Biochemist: Which surface does the binder cover? The target is an HTH-type transcriptional repressor NicS C-terminal domain-containing protein from Enterobacteriaceae, and its partner is a 68-residue minibinder.

Target sequence: MHYAKSQRLLEINHAHLQLMESLLDEGKKYNIFKPDIDPLQVNINIAALGGYYLINQHTLGLVYHISMISPQALEARRKVIKETILSWLLVDPSSTAHE

Starting binder sequence: MTLRQFIHKTLDDMREASFDLVDRSGYPDKATAKQNVSAFIDILRHAKDAMEDLVDPDRNAANGGKPD

Folding the sequences together gives this model.
Amino acid sequence: MHYAKSQRLLEINHAHLQLMESLLDEGKKYNIFKPDIDPLQVNINIAALGGYYLINQHTLGLVYHISMISPQALEARRKVIKETILSWLLVDPSSTAHE
Amino acid sequence: MTLRQFIHKTLDDMREASFDLVDRSGYPDKATAKQNVSAFIDILRHAKDAMEDLVDPDRNAANGGKPD
């Protein structure tokens, strides 16, 4: 039944969310991650950045005249998502020279 | 089981549950749907691996010495 399968995914996602919370807490302990990050928002943002790209790959491929799912394109997308998420999460982006 | 192993297990479980939904669906091209599921799970794993690497004890040790 589709509802039963949807409930399984909901429970898996809930467990995964608790693990994300633990990961953020570990990073807070060492002053690596910002202390006020909502673990749900991290999971949503990663999923949104990946999901939009994949769901719309054919339309984007036509608009930009490139393959969105070649191995090289997927590697580039994963790198951008990683950099975007970490730039948000890190307490001290050590490359920033500012005050 | 480590936090990294638990996170990877839940991602593997997500992929399996999503493949089951694709298999039971009316999607005309299930192979492409599963490829997209796999690519999505890989995106999630890559981001979480990067976060886990930052809290890795080896990173903490390198913090006291020169990294290569």

Structural biologist: The binder lays two helices across a helical surface of the target, where hydrophobic side chains are interspersed with polar and charged ones. All structures and binding effects here come from a computer model, not from measurement.

Biochemist: With the starting binder as the parent sequence, what does D13F do?

Structural biologist: D13, in the binder's first helix, rests against target I12. The design is predicted to bind far more weakly, and its placement on the target is unreliable. A hydrophobic neighbor might seem to suit phenylalanine, but perhaps the ring is too bulky here.

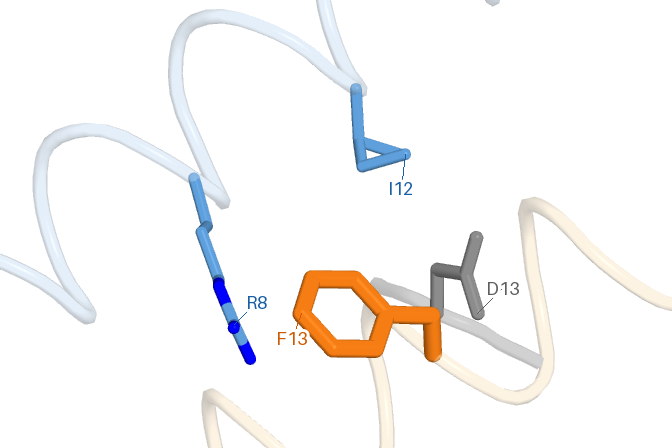
D13F near target R8 and I12, with the old side chain in gray, the new one in orange and target residues in blue. Here and below, any dashes link polar atoms that lie close in one sampled model; the text counts only contacts that most of the models share.

Biochemist: What about L11R+N36H+A50G?

Structural biologist: Binder L11 touches target H16, while on the second helix N36 hydrogen-bonds to target Q57 and A50 meets target K82. The predicted effect is strongly negative. No dependable binding geometry emerges. Arginine may bury a charge and glycine may loosen the helix, but their effects cannot be separated.

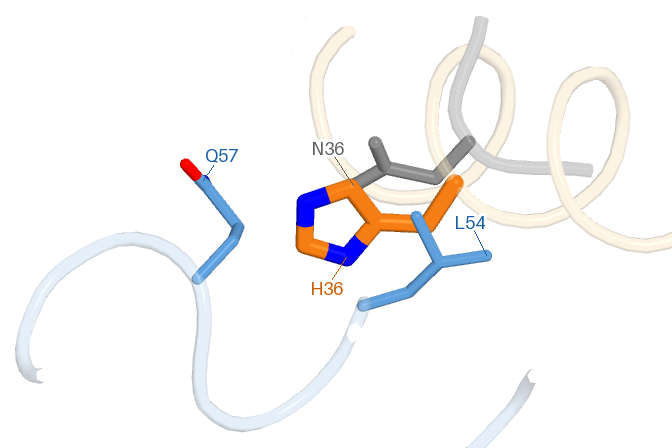
N36H with target L54 and Q57.

Biochemist: And E52D?

Structural biologist: E52, on the binder's second helix, lies against target L23. Shortening it is expected to reduce affinity sharply. The model cannot place this design with confidence. Aspartate keeps the charge while offering less hydrocarbon, which probably makes it a poorer neighbor for leucine.

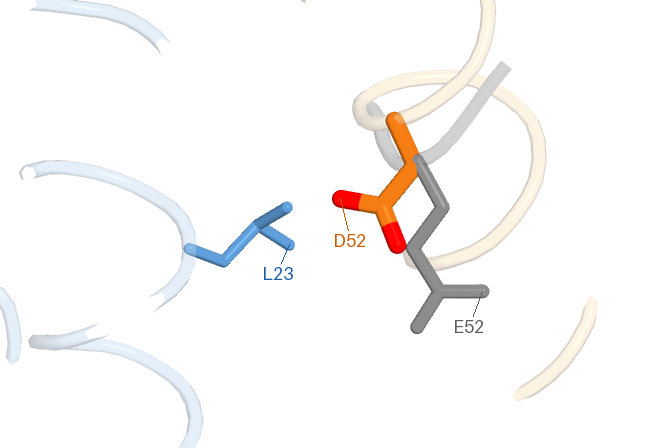
E52D overlaid on the parent's pose beside target L23.

Biochemist: How does F40I fare?

Structural biologist: Binder F40, also on the second helix, covers target A47, G50, G51 and L54. This design is expected to be a much weaker binder. Its contacts are uncertain, but the target's alanine and glycines leave a shallow surface that may fit a flat ring better than branched isoleucine.

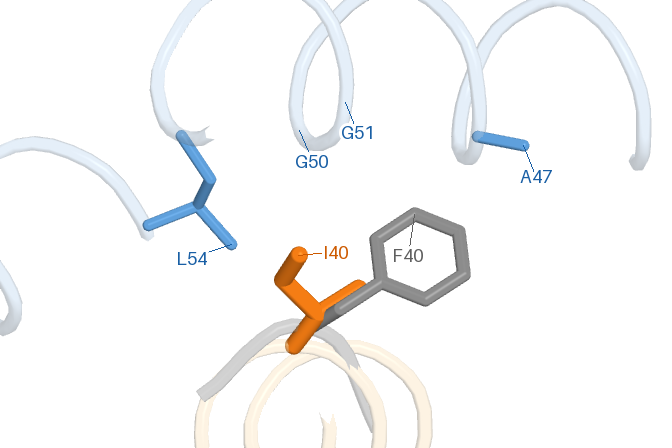
F40I superimposed on the parent's pose, with target A47, G50, G51 and L54.

Biochemist: What happens with E52L?

Structural biologist: This again replaces the glutamate beside target L23. The design is predicted to bind far more tightly and becomes the parent sequence. L52 keeps that contact, and binder M51 now also reaches target V42. Taken with E52D, this suggests that the site prefers a nonpolar partner, which avoids the cost of stripping water from a carboxylate.

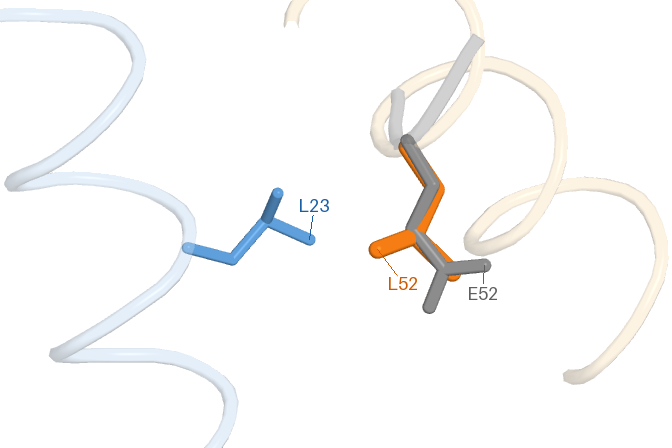
E52L next to target L23.

Biochemist: On that parent sequence, what does F40W do?

Structural biologist: The phenylalanine still sits over target A47, G50, G51 and L54. Tryptophan is predicted to weaken binding. It adds a hydrogen bond to the backbone of target A47 but loses contact with G51. The fit seems to depend on ring shape, and an extra hydrogen bond need not compensate.

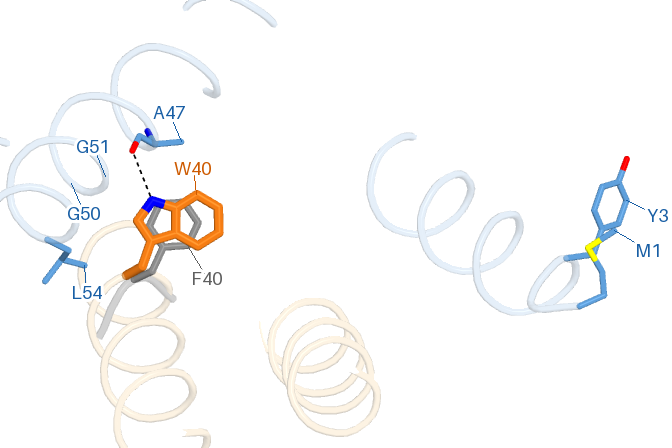
F40W among target residues including A47, G50, G51 and L54.

Biochemist: How about M14F+I43W+D68Y?

Structural biologist: Binder M14 contacts target I12, N13 and H16, and binder I43 contacts target G50, L54 and R78. D68, at the binder's tail, has no lasting partner. The combination is expected to reduce affinity greatly.

F14 shifts to target L9 and I12, while Y68 stays unengaged. W43 extends to target Y53, L74, R77 and I81, hydrogen-bonding to the L74 backbone, and binder D42 gains a salt bridge to target R78. However, binder A39, K48 and M51 lose contacts. The larger rings may disturb the surrounding fit despite their local gains.

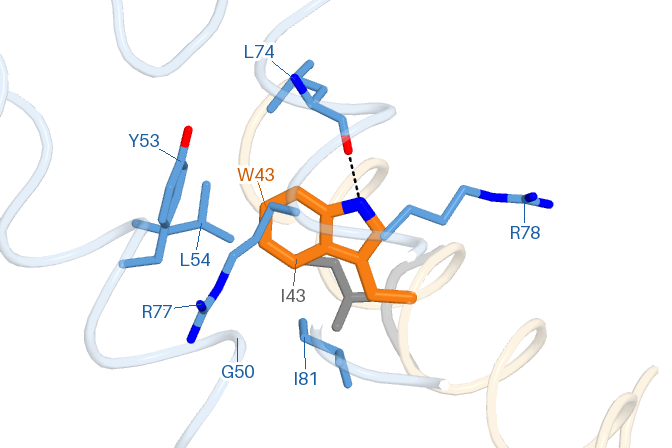
I43W with target G50, Y53, L54, L74, R77, R78 and I81.

Biochemist: What is predicted for M14I+F40I+K48S?

Structural biologist: Binder M14 meets target I12, N13 and H16, and F40 covers the target's glycine patch. Binder K48 hydrogen-bonds to target H16 and N43 and leans on M20 and I46. This design is predicted to bind much more weakly, with no trustworthy arrangement of the complex. F40I was unfavorable alone and may contribute, though the other substitutions could too.

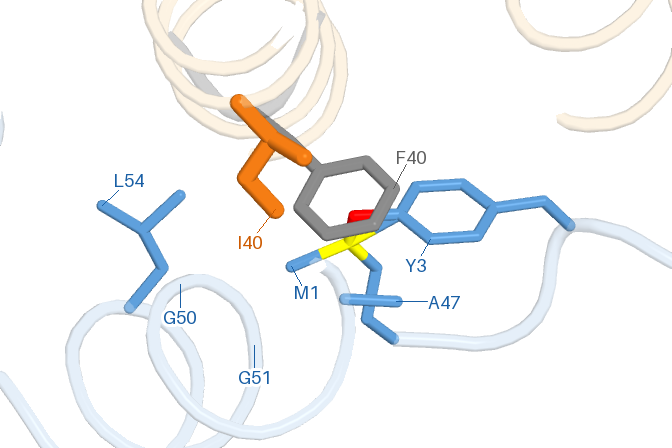
F40I mapped onto the parent's pose, near target residues including A47, G50, G51 and L54.

Biochemist: What about the charge reversal R24D?

Structural biologist: In this parent sequence, R24 on the first helix makes no consistent target contact. Predicted binding is about the same, so the substitution is not kept. D24 forms a salt bridge with target K5, but an ion pair at the interface's edge may gain little over contact with water.

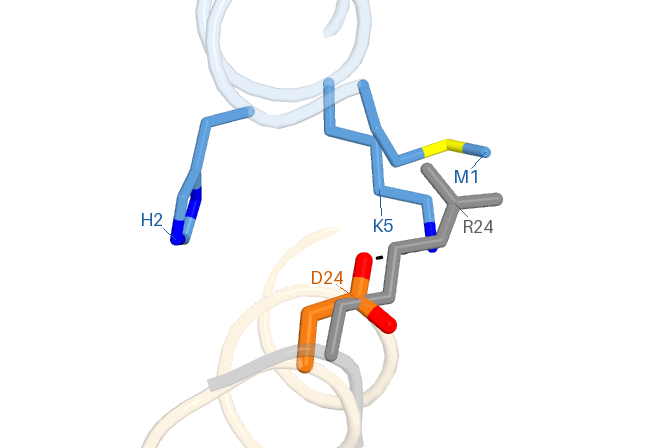
R24D alongside target M1, H2 and K5.

Biochemist: And T32E?

Structural biologist: T32, on the binder's second helix, has no regular partner on the target. The predicted effect is neutral, and the parent sequence stays. E32 hydrogen-bonds to target H58, while packing contacts elsewhere are both gained and lost, possibly cancelling out.

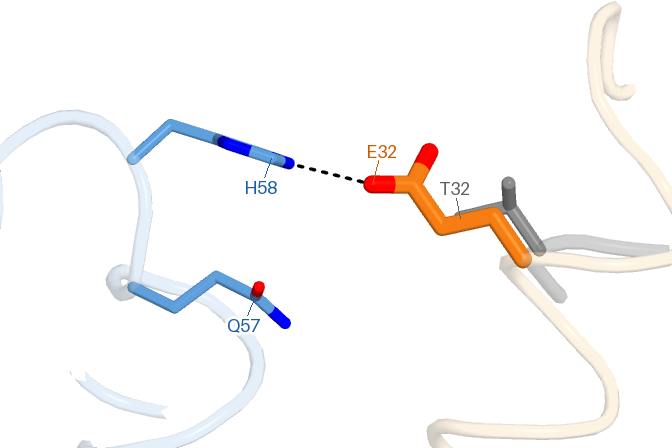
T32E near target Q57 and H58.

Biochemist: What does F40L+K48Y+M51Y do?

Structural biologist: Binder F40 covers the glycine patch, and K48 hydrogen-bonds to target H16 and N43. Binder M51 nestles among target M20, L23, L24, F33, V42 and L89. These substitutions are predicted to weaken binding severely. The binder's position is left uncertain. Tyrosines might crowd a region that accommodates flexible side chains, but losing the F40 ring is another candidate.

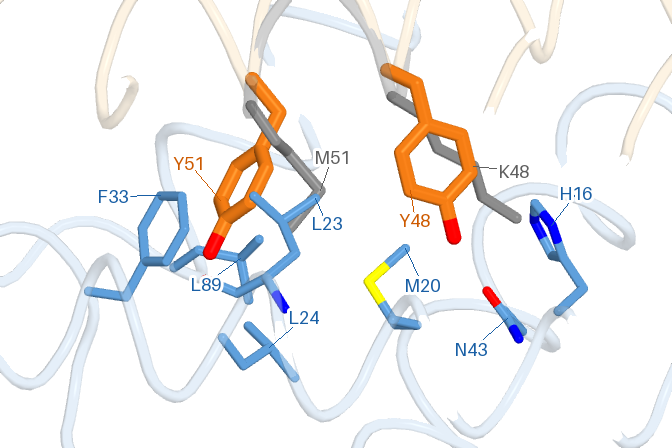
K48Y+M51Y overlaid on the parent's pose, with target H16, M20, L23, L24, F33, N43 and L89.

Biochemist: How does Y27D+L44M+H46D compare?

Structural biologist: Y27 sits in a binder loop without a stable target contact. Binder L44 touches target I46 and A47, and binder H46 touches target R78. Expected affinity is essentially unchanged, and none is carried forward. D27 remains unengaged, M44 retains only target I46, and D46 adds a salt bridge to target K82. Gains and losses may offset each other.

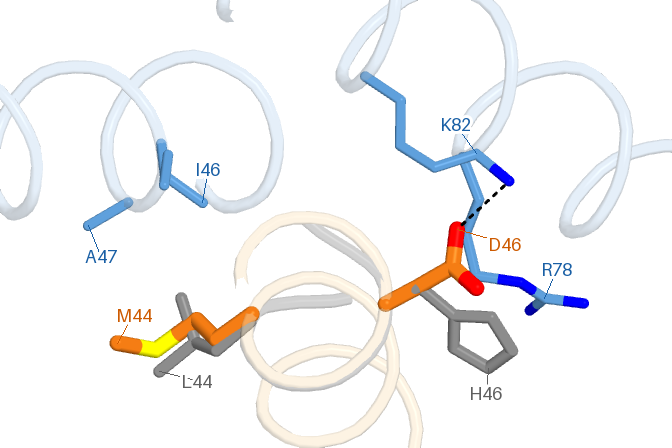
L44M+H46D with target I46, A47, R78 and K82.

Biochemist: What about L21F?

Structural biologist: L21, on the binder's first helix, rests on target L9. The design is predicted to bind about as well as the parent sequence, which stays. F21 has no persistent target contact, suggesting that the leucine's contact contributes little.

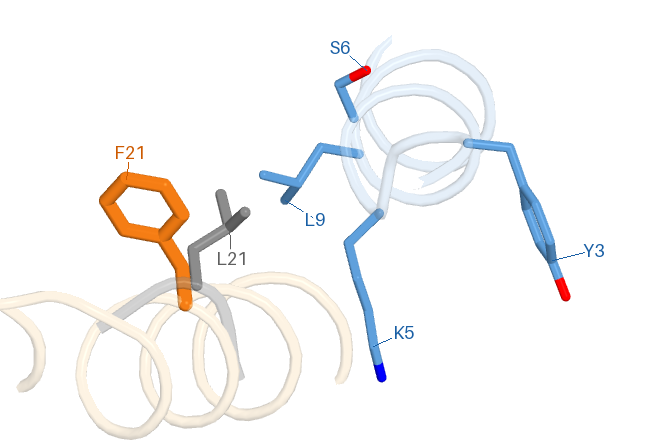
L21F near target Y3, K5, S6 and L9.

Biochemist: What happens with F6Q+T32E+K48A?

Structural biologist: Binder F6 lies against target L19, and T32 has no regular partner. Binder K48 hydrogen-bonds to target H16 and N43 and also contacts M20 and I46. The combination is expected to enhance affinity and becomes the parent sequence.

Q6 still meets target L19, E32 hydrogen-bonds to target H58, and A48 only grazes target M20 and L23. Nearby packing shifts, with binder I43 trading target L54 for I81. Removing a partly buried lysine charge could outweigh its lost hydrogen bonds. T32E alone was neutral, but neither F6Q nor K48A appears alone, so the credit belongs to the set.

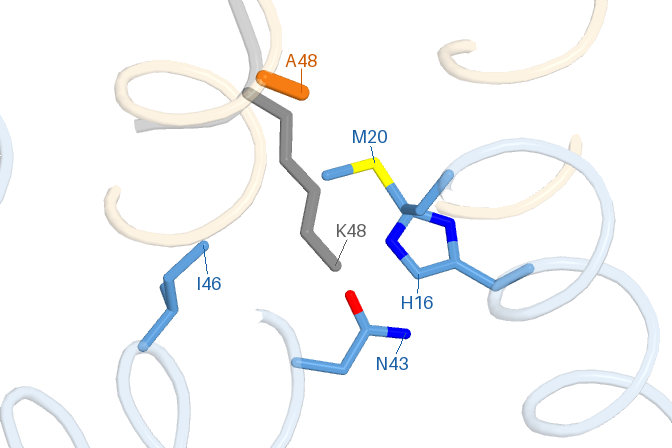
K48A with target H16, M20, N43 and I46.

Biochemist: From there, what does H46Y do?

Structural biologist: Binder H46 now lies along target R78 and K82. Predicted affinity hardly moves, so histidine stays. Y46 keeps those neighbors and adds target K79. Since aspartate also appeared here in a neutral design, the position seems tolerant.

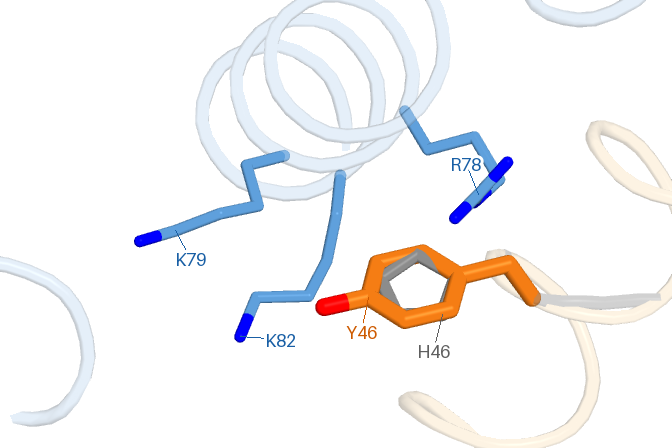
H46Y beside target R78, K79 and K82.

Biochemist: And R24D on this parent sequence?

Structural biologist: Binder R24 again lacks a consistent partner. The predicted effect is once more neutral, and arginine is retained. D24 touches target H2 and forms a salt bridge with K5, supporting the idea that this peripheral pairing adds little.

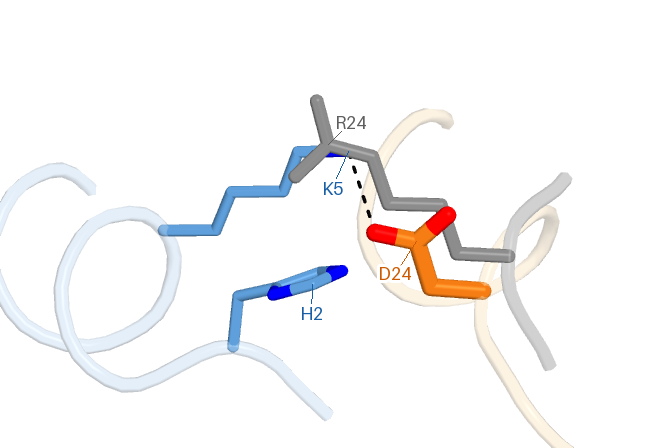
R24D with target H2 and K5.

Biochemist: How about D58V?

Structural biologist: D58, late in the binder's second helix, makes no sustained contact with the target. The design is expected to be a stronger binder and becomes the parent sequence. V58 settles against target Y30 and I32, binder R59 reaches target E26, and binder A62 meets target Y30. Some contacts elsewhere drop away, but the nonpolar side chain probably helps by extending the interface along the helix.

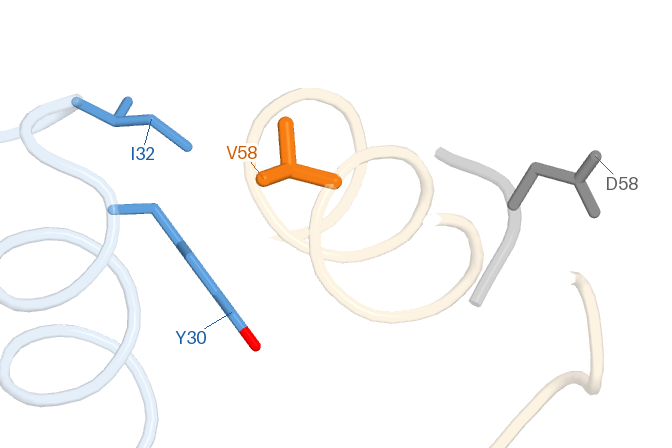
D58V near target Y30 and I32, with the old binder superimposed on the new pose.

Biochemist: What does D20E do?

Structural biologist: D20, on the binder's first helix, forms salt bridges with target K5 and R8. The design is predicted to bind about equally well and is not adopted. E20 holds neither bridge steadily, so these pairs may contribute little overall.

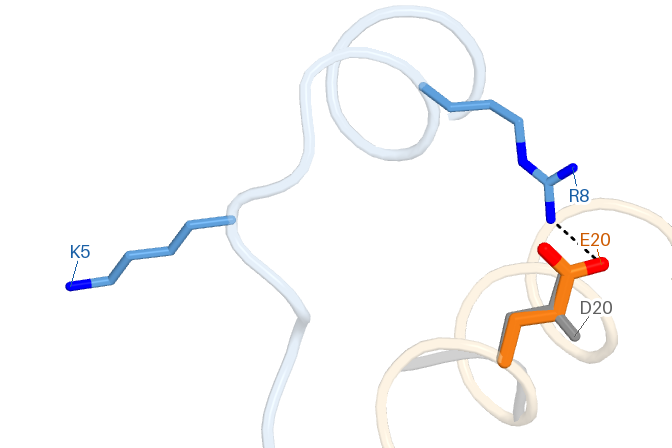
D20E with target K5 and R8.

Biochemist: Which design ranks highest overall?

Structural biologist: The one carrying F6Q+T32E+K48A+E52L+D58V, which is predicted to bind far more tightly than the starting binder, with a confidently modelled interface.

Its sequence is: MTLRQQIHKTLDDMREASFDLVDRSGYPDKAEAKQNVSAFIDILRHAADAMLDLVDPVRNAANGGKPD

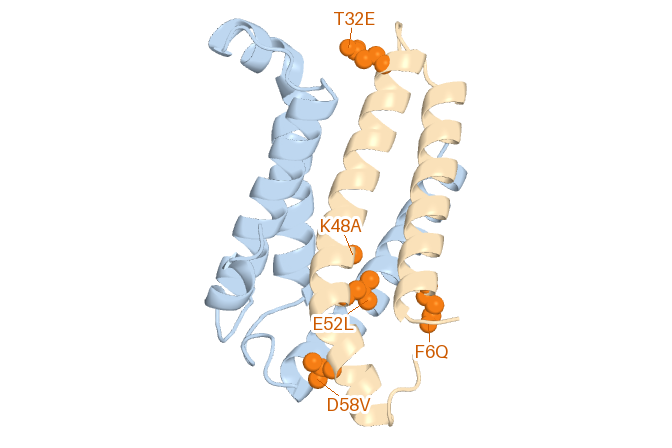
The whole final complex, with the target in pale blue, the binder in pale orange and side chains that differ from the start as orange spheres.

Biochemist: So what does this target want from a binder?

Structural biologist: The predictions favor a well-fitted nonpolar face on the binder's second helix: phenylalanine at 40 over target G50 and G51, leucine at 52 against target L23, and valine at 58 against target Y30 and I32. The best design also keeps M51 in the hydrophobic cluster around target F33, along with M14 and I43, although these binder positions change only in combinations. Q6, E32 and A48 are favored as a group.

The predictions disfavor an acidic residue at binder position 52, isoleucine or tryptophan at 40, and phenylalanine in place of D13. Combinations that put larger aromatic rings into the packed interface also fare poorly. Binder positions 20, 21, 24 and 46 tolerate the substitutions tried, and adding a peripheral salt bridge or hydrogen bond alone brings no clear predicted gain.